The target is ribonuclease P protein component 1 from Aeropyrum pernix.

Target sequence: MKGRRPSHRRQLIPPLLTGLRVKVLAHSDPSLEGLEGWVVVEEARSLRILTLEGRVSTVLKDLAVIEVEAPGGEYIRISGRVLIGNPLDRVKEYRWRVSRRCRSSSRLKT

Starting nanobody, numbered sequentially along its chain: EVQLVESGGGLVQPGGSLTLSCAASGSSFPPYFMAWYRQAPGKKRELVAGIFSNGRSIYMDSVKGRFTISRDNAKNSVYLQMNSLRAEDTAVYYCAALQFSPHPPSELDLYWGQGTLVTVSS

The predicted pose of the binder on its target:
């Protein structure tokens, strides 16, 4: 029956972005558009991105749309507003969601 | 303040191998991220490989499968094993470490070594 899922969960957003390749697709600060590199630190409201040239830039999540290379190699476009909050809280929320999915999708309904 | 000492550069023939080493000092705990960059004459400096404190590594596409980065957190050291070297790998290689500056406001900065020359020529 309950086949409905929150629509924003159709893409599995990685719970931790540290170490993932990213590109800033849109930002309210035009100088940050096109910024590309790797997330080296993730904070509640910002990302610290190491560029290909060796600079560290701080990108506020609220103000950005980013493209992230997920661990499986696929690219995901994410509004930075979706990522607001303590990364540890997102890891806990992700584990809860995965655990619930496993129980509800375990197969044999017995 | 973090200081970085590179070693292992030199002259090598195409197809050869070389290991670069870098030791970080002047910090109470391991840097968040350590990396090798390189700069060839007339070109911009570019990331070659990097490794996070948790052991995750990243590589530029042109070196994947040929270069391996590794890290010894106990020694605050990073190593770059370079195999199957090509002439286009000729560059000055720089060690870099990501760490907080010691001065307020304490910002996260990338610290650089002085570089070690790798020459690949027949």

All structures and outcomes here are computed from models of the interface, not measured.

## Variant 1

Problem: The binder receives isoleucine in place of Leu98 and threonine in place of Ser106, both in CDR3. Leu98 rests on target Val40, while Ser106 has no steady partner. What is this pair likely to do to binding?

Solution: Likely enhance it greatly, and this variant becomes the parent. Ile98 keeps target Val40 and adds Leu50, while the binder's framework gains contacts with target Leu52 and Glu53. Isoleucine's branching may fit this hydrophobic strand surface better, though neither substitution is tested alone.

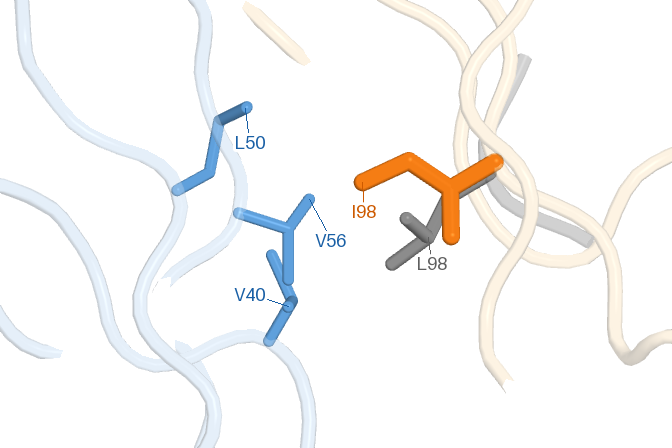
Isoleucine (orange) in place of Leu98 (gray), with target Val40, Leu50 and Val56 (blue). Throughout, dashed lines are the polar contacts of just the one model drawn; only those that persist from model to model count as bonds in the text.

## Variant 2

Problem: This variant has tryptophan in place of Ile58 in CDR2 and glutamate in place of Gln99 in CDR3. Ile58 touches target Gly19 and Trp38; Gln99 makes no lasting contact. Would these substitutions disrupt binding?

Solution: Yes, predicted binding is weaker, so the parent stays. Trp58 lies against target Arg21 and Trp38, and Glu99 finds no steady partner. The contacts do not explain the decline.

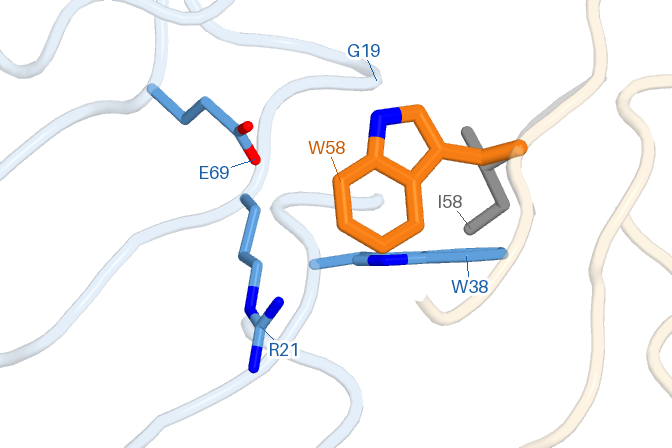
Tryptophan in place of Ile58, with target Gly19, Arg21, Trp38 and Glu69.

## Variant 3

Problem: CDR2 takes tryptophan in place of Phe52 and histidine in place of Ile58. Phe52 covers target Thr18, Gly19 and Val40, and Ile58 meets target Gly19 and Trp38. True or false: this variant would outperform the parent.

Solution: False, it is predicted to underperform and is dropped. Trp52 keeps the same partners, and His58 hydrogen-bonds to the backbone of target Gly19 while touching Trp38. However, CDR1 loses packing on target Val40 and Val41, perhaps because the altered CDR2 seats the binder differently.

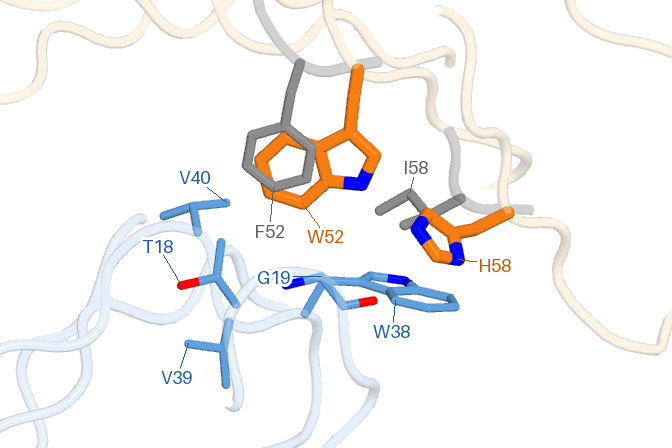
Tryptophan in place of Phe52 and histidine in place of Ile58, with target Thr18, Gly19, Trp38 and Val40.

## Variant 4

Problem: Threonine goes in place of Ile58, which touches target Gly19 and Trp38, and tyrosine in place of Leu108, a CDR3 residue lying against target Val41 and Arg48. What is the likely effect on binding?

Solution: Likely a large loss, and the parent is kept. Tyr108 retains both partners, and Thr58 stays on target Trp38 and hydrogen-bonds to the Gly19 backbone. Target Leu52 loses its backbone hydrogen bond with binder Leu47 and its packing with binder Met60, so a loosened framework may contribute.

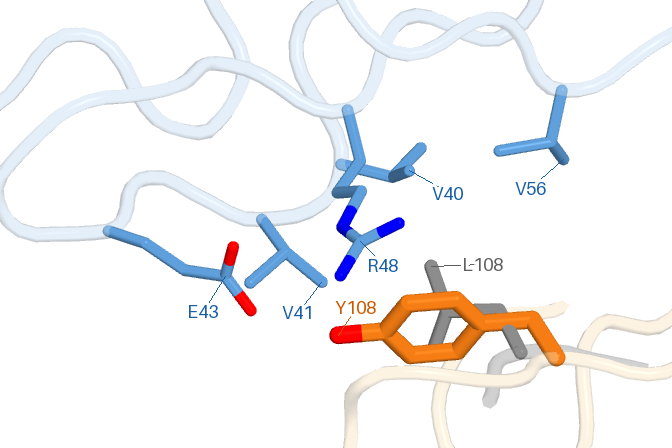
Tyrosine in place of Leu108, with target Val41, Glu43, Arg48 and Val56.

## Variant 5

Problem: CDR1 gets leucine in place of Tyr32 and valine in place of Phe33, and CDR3 gets arginine in place of Glu107, which lacks a steady contact. Tyr32 hydrogen-bonds to the backbone of target Val40 and touches Val41; Phe33 sits on target Val40 and Leu50. Would this disrupt binding?

Solution: No, predicted binding looks undisturbed, but without a gain the parent stays. Leu32 only grazes the target, Val33 keeps just target Val40, and Arg107 remains unengaged. The contacts do not show why the thinner packing is tolerated.

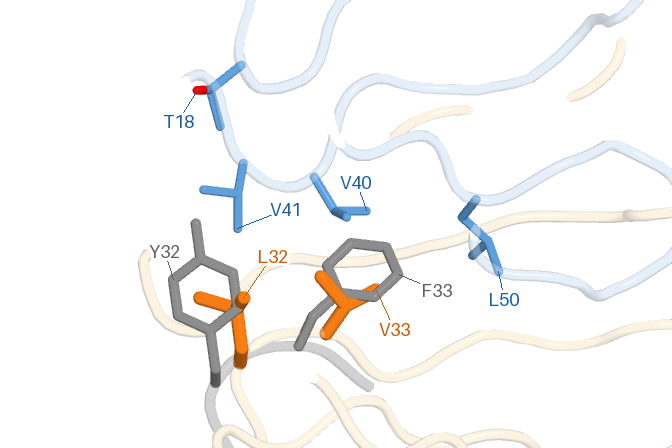
Leucine in place of Tyr32 and valine in place of Phe33, with target Val40, Val41 and Leu50.

## Variant 6

Problem: CDR2 carries tyrosine in place of Phe52 and isoleucine in place of Tyr59. Phe52 contacts target Thr18, Gly19 and Val40, whereas Tyr59 just brushes target Trp38. True or false: this variant would bind better than the parent.

Solution: False, it is predicted to bind far worse and is discarded. Tyr52 hydrogen-bonds to the backbones of target Gly19 and Val39 but leaves Val40, and Ile59 has no steady contact. Accommodating the hydroxyl may cost hydrophobic packing, although the substitution at binder position 59 could also matter.

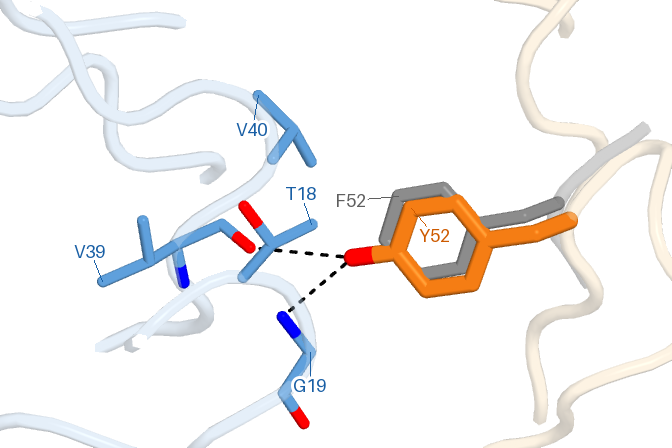
Tyrosine in place of Phe52, with target Thr18, Gly19, Val39 and Val40.

## Variant 7

Problem: The binder takes isoleucine in place of Pro30 and asparagine in place of Tyr32 in CDR1, plus leucine in place of Arg56 in CDR2. Pro30 has no regular partner. Tyr32 and Arg56 hydrogen-bond to the target backbone at Val40 and Thr18 and touch target Val41 and Gly19, respectively. What is this likely to do to binding?

Solution: Likely diminish it, leaving the parent unchanged. Ile30 finds no partner, and Asn32 and Leu56 merely skim the target. Losing both hydrogen bonds together is a plausible cause.

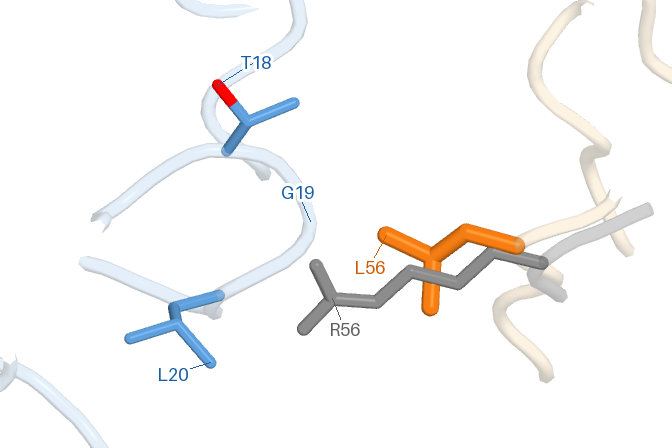
Leucine in place of Arg56, with target Thr18, Gly19 and Leu20.

## Variant 8

Problem: The only substitution is tryptophan in place of Ile58, which rests on target Gly19 and Trp38. Would it disrupt binding?

Solution: No, modelled binding is about the same, and the parent stays. Trp58 keeps both contacts, so there appears to be room for a large ring. The decline in variant 2 therefore probably involves binder Glu99, alone or through the pairing.

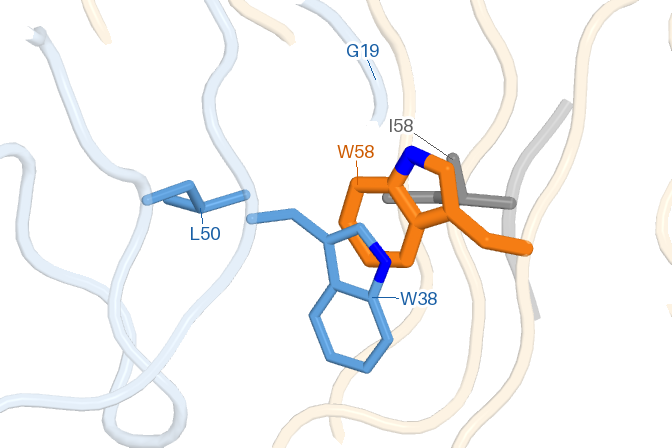
Tryptophan in place of Ile58, with target Gly19, Trp38 and Leu50.

## Variant 9

Problem: CDR1 has methionine in place of Phe33, whose ring contacts target Val40 and Leu50. True or false: this variant would outperform the parent.

Solution: False, it is expected to underperform and is not kept. Met33 holds target Leu50 but trades Val40 for Trp38, and binder Tyr32 loses target Val41. The flexible chain may let its neighbours settle less favorably in this setting.

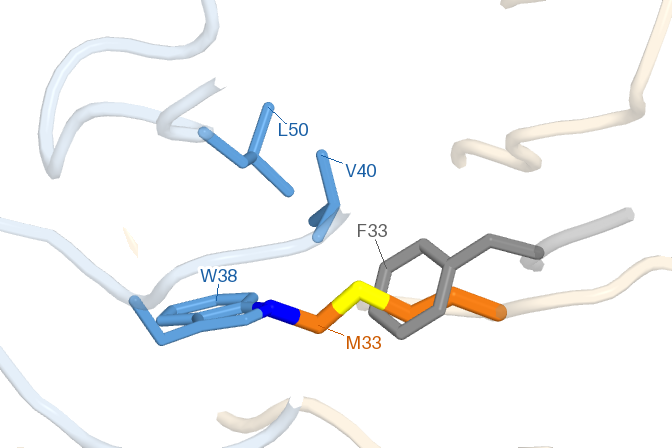
Methionine in place of Phe33, with target Trp38, Val40 and Leu50.

## Variant 10

Problem: CDR3 receives tyrosine in place of Phe100, which leans on target Val41. What is the added hydroxyl likely to do to binding?

Solution: Likely nothing, so the parent remains. Tyr100 hydrogen-bonds to target Glu43 and Arg48, but the binder shifts, and its Tyr32 and Phe33 lose contacts with target Val40. The gains and losses may cancel.

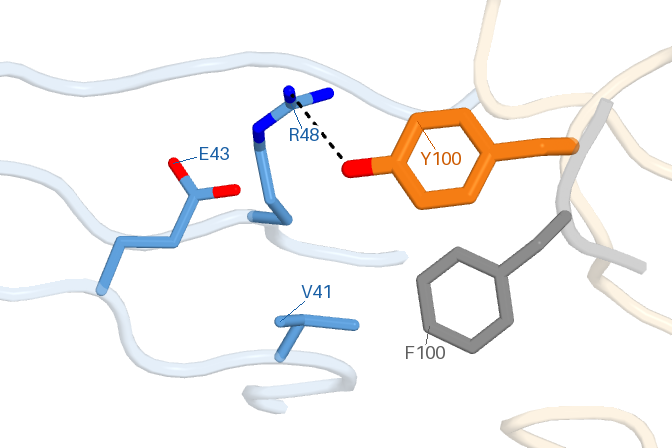
Tyrosine in place of Phe100, with target Val41, Glu43 and Arg48.

## Variant 11

Problem: CDR3 takes aspartate in place of Leu108, which lies against target Val41 and Arg48. Would this disrupt binding?

Solution: Yes, predicted binding falls sharply, and the variant is dropped. Asp108 makes no steady contact, even with the positively charged target Arg48, and CDR1 loses contacts with target Val40. A short, charged side chain probably cannot replace leucine's nonpolar packing.

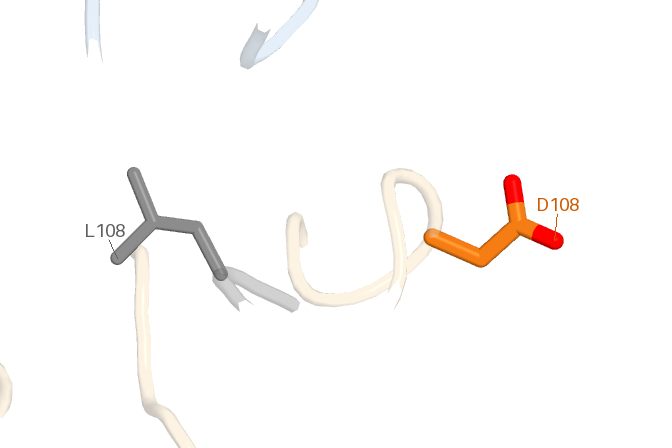
Aspartate in place of Leu108, with the parent laid onto the new pose and no target residue near enough to draw.

## Variant 12

Problem: This variant combines tryptophan in place of Ile58, valine in place of Tyr59 and tyrosine in place of Ile98. Ile58 touches target Gly19 and Trp38, Tyr59 grazes that same Trp38, and Ile98 sits on target Val40 and Leu50. True or false: it would bind better than the parent.

Solution: False, it is predicted to do far worse, and the parent stands. The binder cannot be placed reliably on the target, so its contacts are unknown. Since Trp58 alone is tolerated, crowding by binder Tyr98 is one possibility, but Val59 or the combination could be responsible.

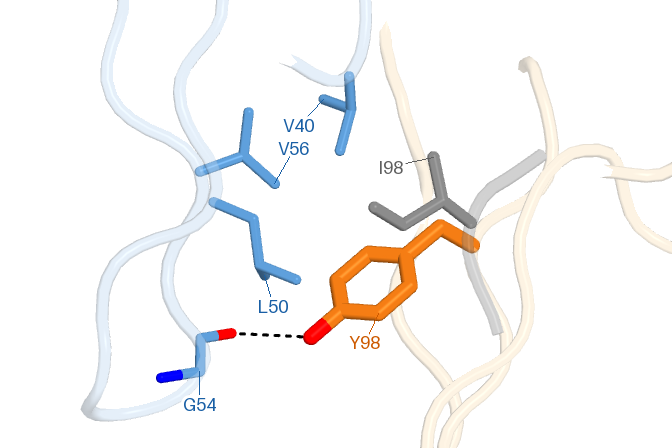
Tyrosine in place of Ile98, with target Val40, Leu50, Gly54 and Val56.

## Variant 13

Problem: Methionine in place of Phe33 now comes with glutamine in place of Arg56. Phe33 contacts target Val40 and Leu50; Arg56 hydrogen-bonds to the backbone of target Thr18 and touches Gly19. What is the likely effect on binding?

Solution: Likely none, and the parent is retained. Gln56 makes only glancing contact, while Met33 keeps both target Val40 and Leu50. That placement may be why methionine fares better here than in variant 9.

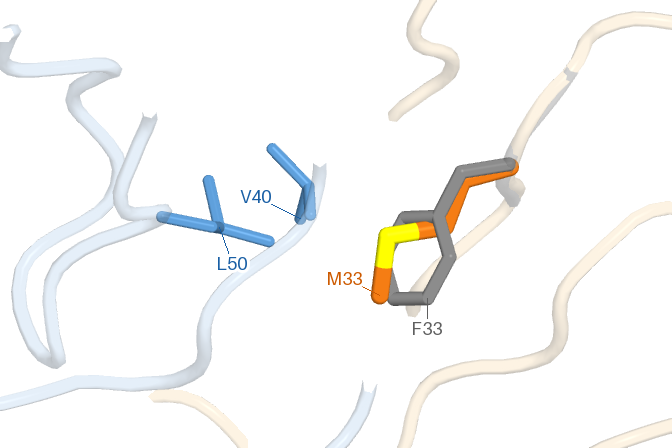
Methionine in place of Phe33, with target Val40 and Leu50.

## Variant 14

Problem: CDR3 has leucine in place of Phe100, whose ring touches target Val41. Would this disrupt binding?

Solution: No, it slightly enhances predicted binding, and this variant becomes the parent. Leu100 hardly reaches target Val41, but binder Leu108 gains target Val56, and binder Thr106 forms a backbone hydrogen bond with target Arg48. The smaller side chain may help the rest of the loop settle.

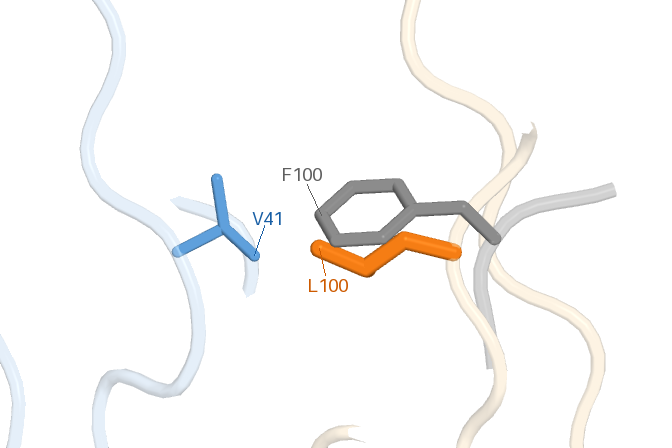
Leucine in place of Phe100, with target Val41.

## Variant 15

Problem: The binder takes valine in place of Phe33, tryptophan in place of Ile58 and glutamate in place of Gln99. In this parent, Phe33 touches target Trp38, Val40 and Leu50, Ile58 meets target Gly19 and Trp38, and Gln99 has no steady partner. True or false: this variant would outperform the parent.

Solution: True, it is predicted to bind better and becomes the parent. Val33 rests on target Val40 and Trp58 on target Trp38, while Glu99 stays unengaged. A new salt bridge between binder Asp61 and target Arg21 may help. Two of these substitutions fare worse in variant 2, so the benefit seems to depend on context, with no single one earning the credit.

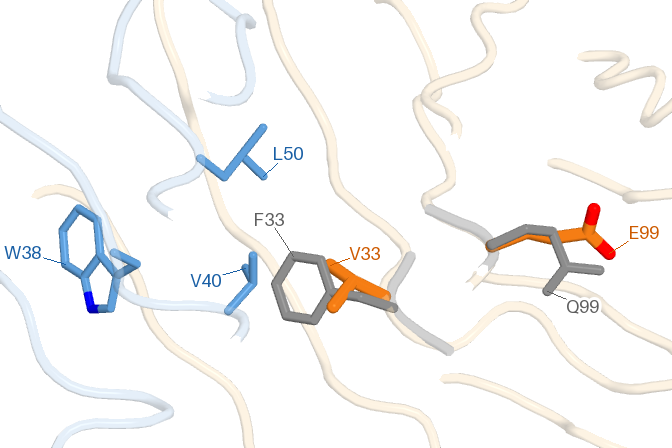
Valine in place of Phe33 and glutamate in place of Gln99, with target Trp38, Val40 and Leu50.

## Variant 16

Problem: The sole substitution is tyrosine in place of Phe52, which covers target Thr18, Gly19 and Val40. What is it likely to do to binding?

Solution: Likely diminish it, so the parent stays. Tyr52 touches target Gly19 and Trp38 and hydrogen-bonds to the Val39 backbone, but both it and binder Val33 leave target Val40. As in variant 6, the polar contact seems not to repay the lost packing.

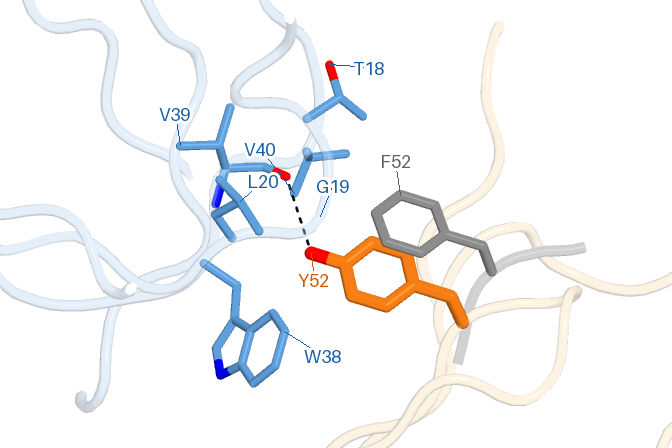
Tyrosine in place of Phe52, with target Thr18, Gly19, Trp38, Val39 and Val40.

## What the target wants

The best design is variant 15, predicted to bind far better than the starting nanobody. It carries Val33, Trp58, Ile98, Glu99, Leu100 and Thr106.

Final sequence: EVQLVESGGGLVQPGGSLTLSCAASGSSFPPYVMAWYRQAPGKKRELVAGIFSNGRSWYMDSVKGRFTISRDNAKNSVYLQMNSLRAEDTAVYYCAAIELSPHPPTELDLYWGQGTLVTVSS

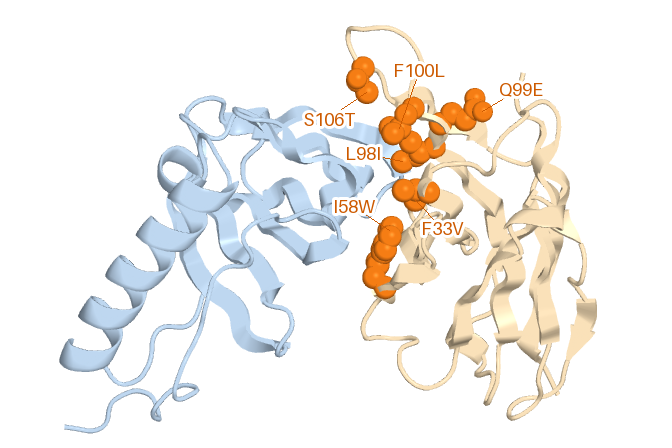
The final complex, with the target pale blue, the binder pale orange and side chains that differ from the start as orange spheres.

The predictions favor hydrophobic cover for the target's strands: binder Ile98 on target Val40, Leu50 and Val56, binder Leu108 on target Val41, Arg48 and Val56, and binder Phe52 spanning target Thr18, Gly19 and Val40. Binder position 58 accepts isoleucine or tryptophan against target Trp38, and position 33 can be as small as valine in suitable combinations.

Around this core, the favored model has binder Tyr32, Tyr37, Arg45, Leu47 and Arg56 hydrogen-bonding to the target backbone, though Tyr32 and Arg56 are each replaceable in some combinations. The framework adds Met60 against target Trp38 and Leu52, Trp112 against target Gly54, and Asp61 paired with target Arg21.

The predictions argue against aspartate at binder position 108 and tyrosine at 52, and, less certainly, against tyrosine at 98 or 108 and histidine or threonine at 58, which appear only in combinations. Overall, they favor preserving nonpolar packing over adding hydrogen bonds at its expense.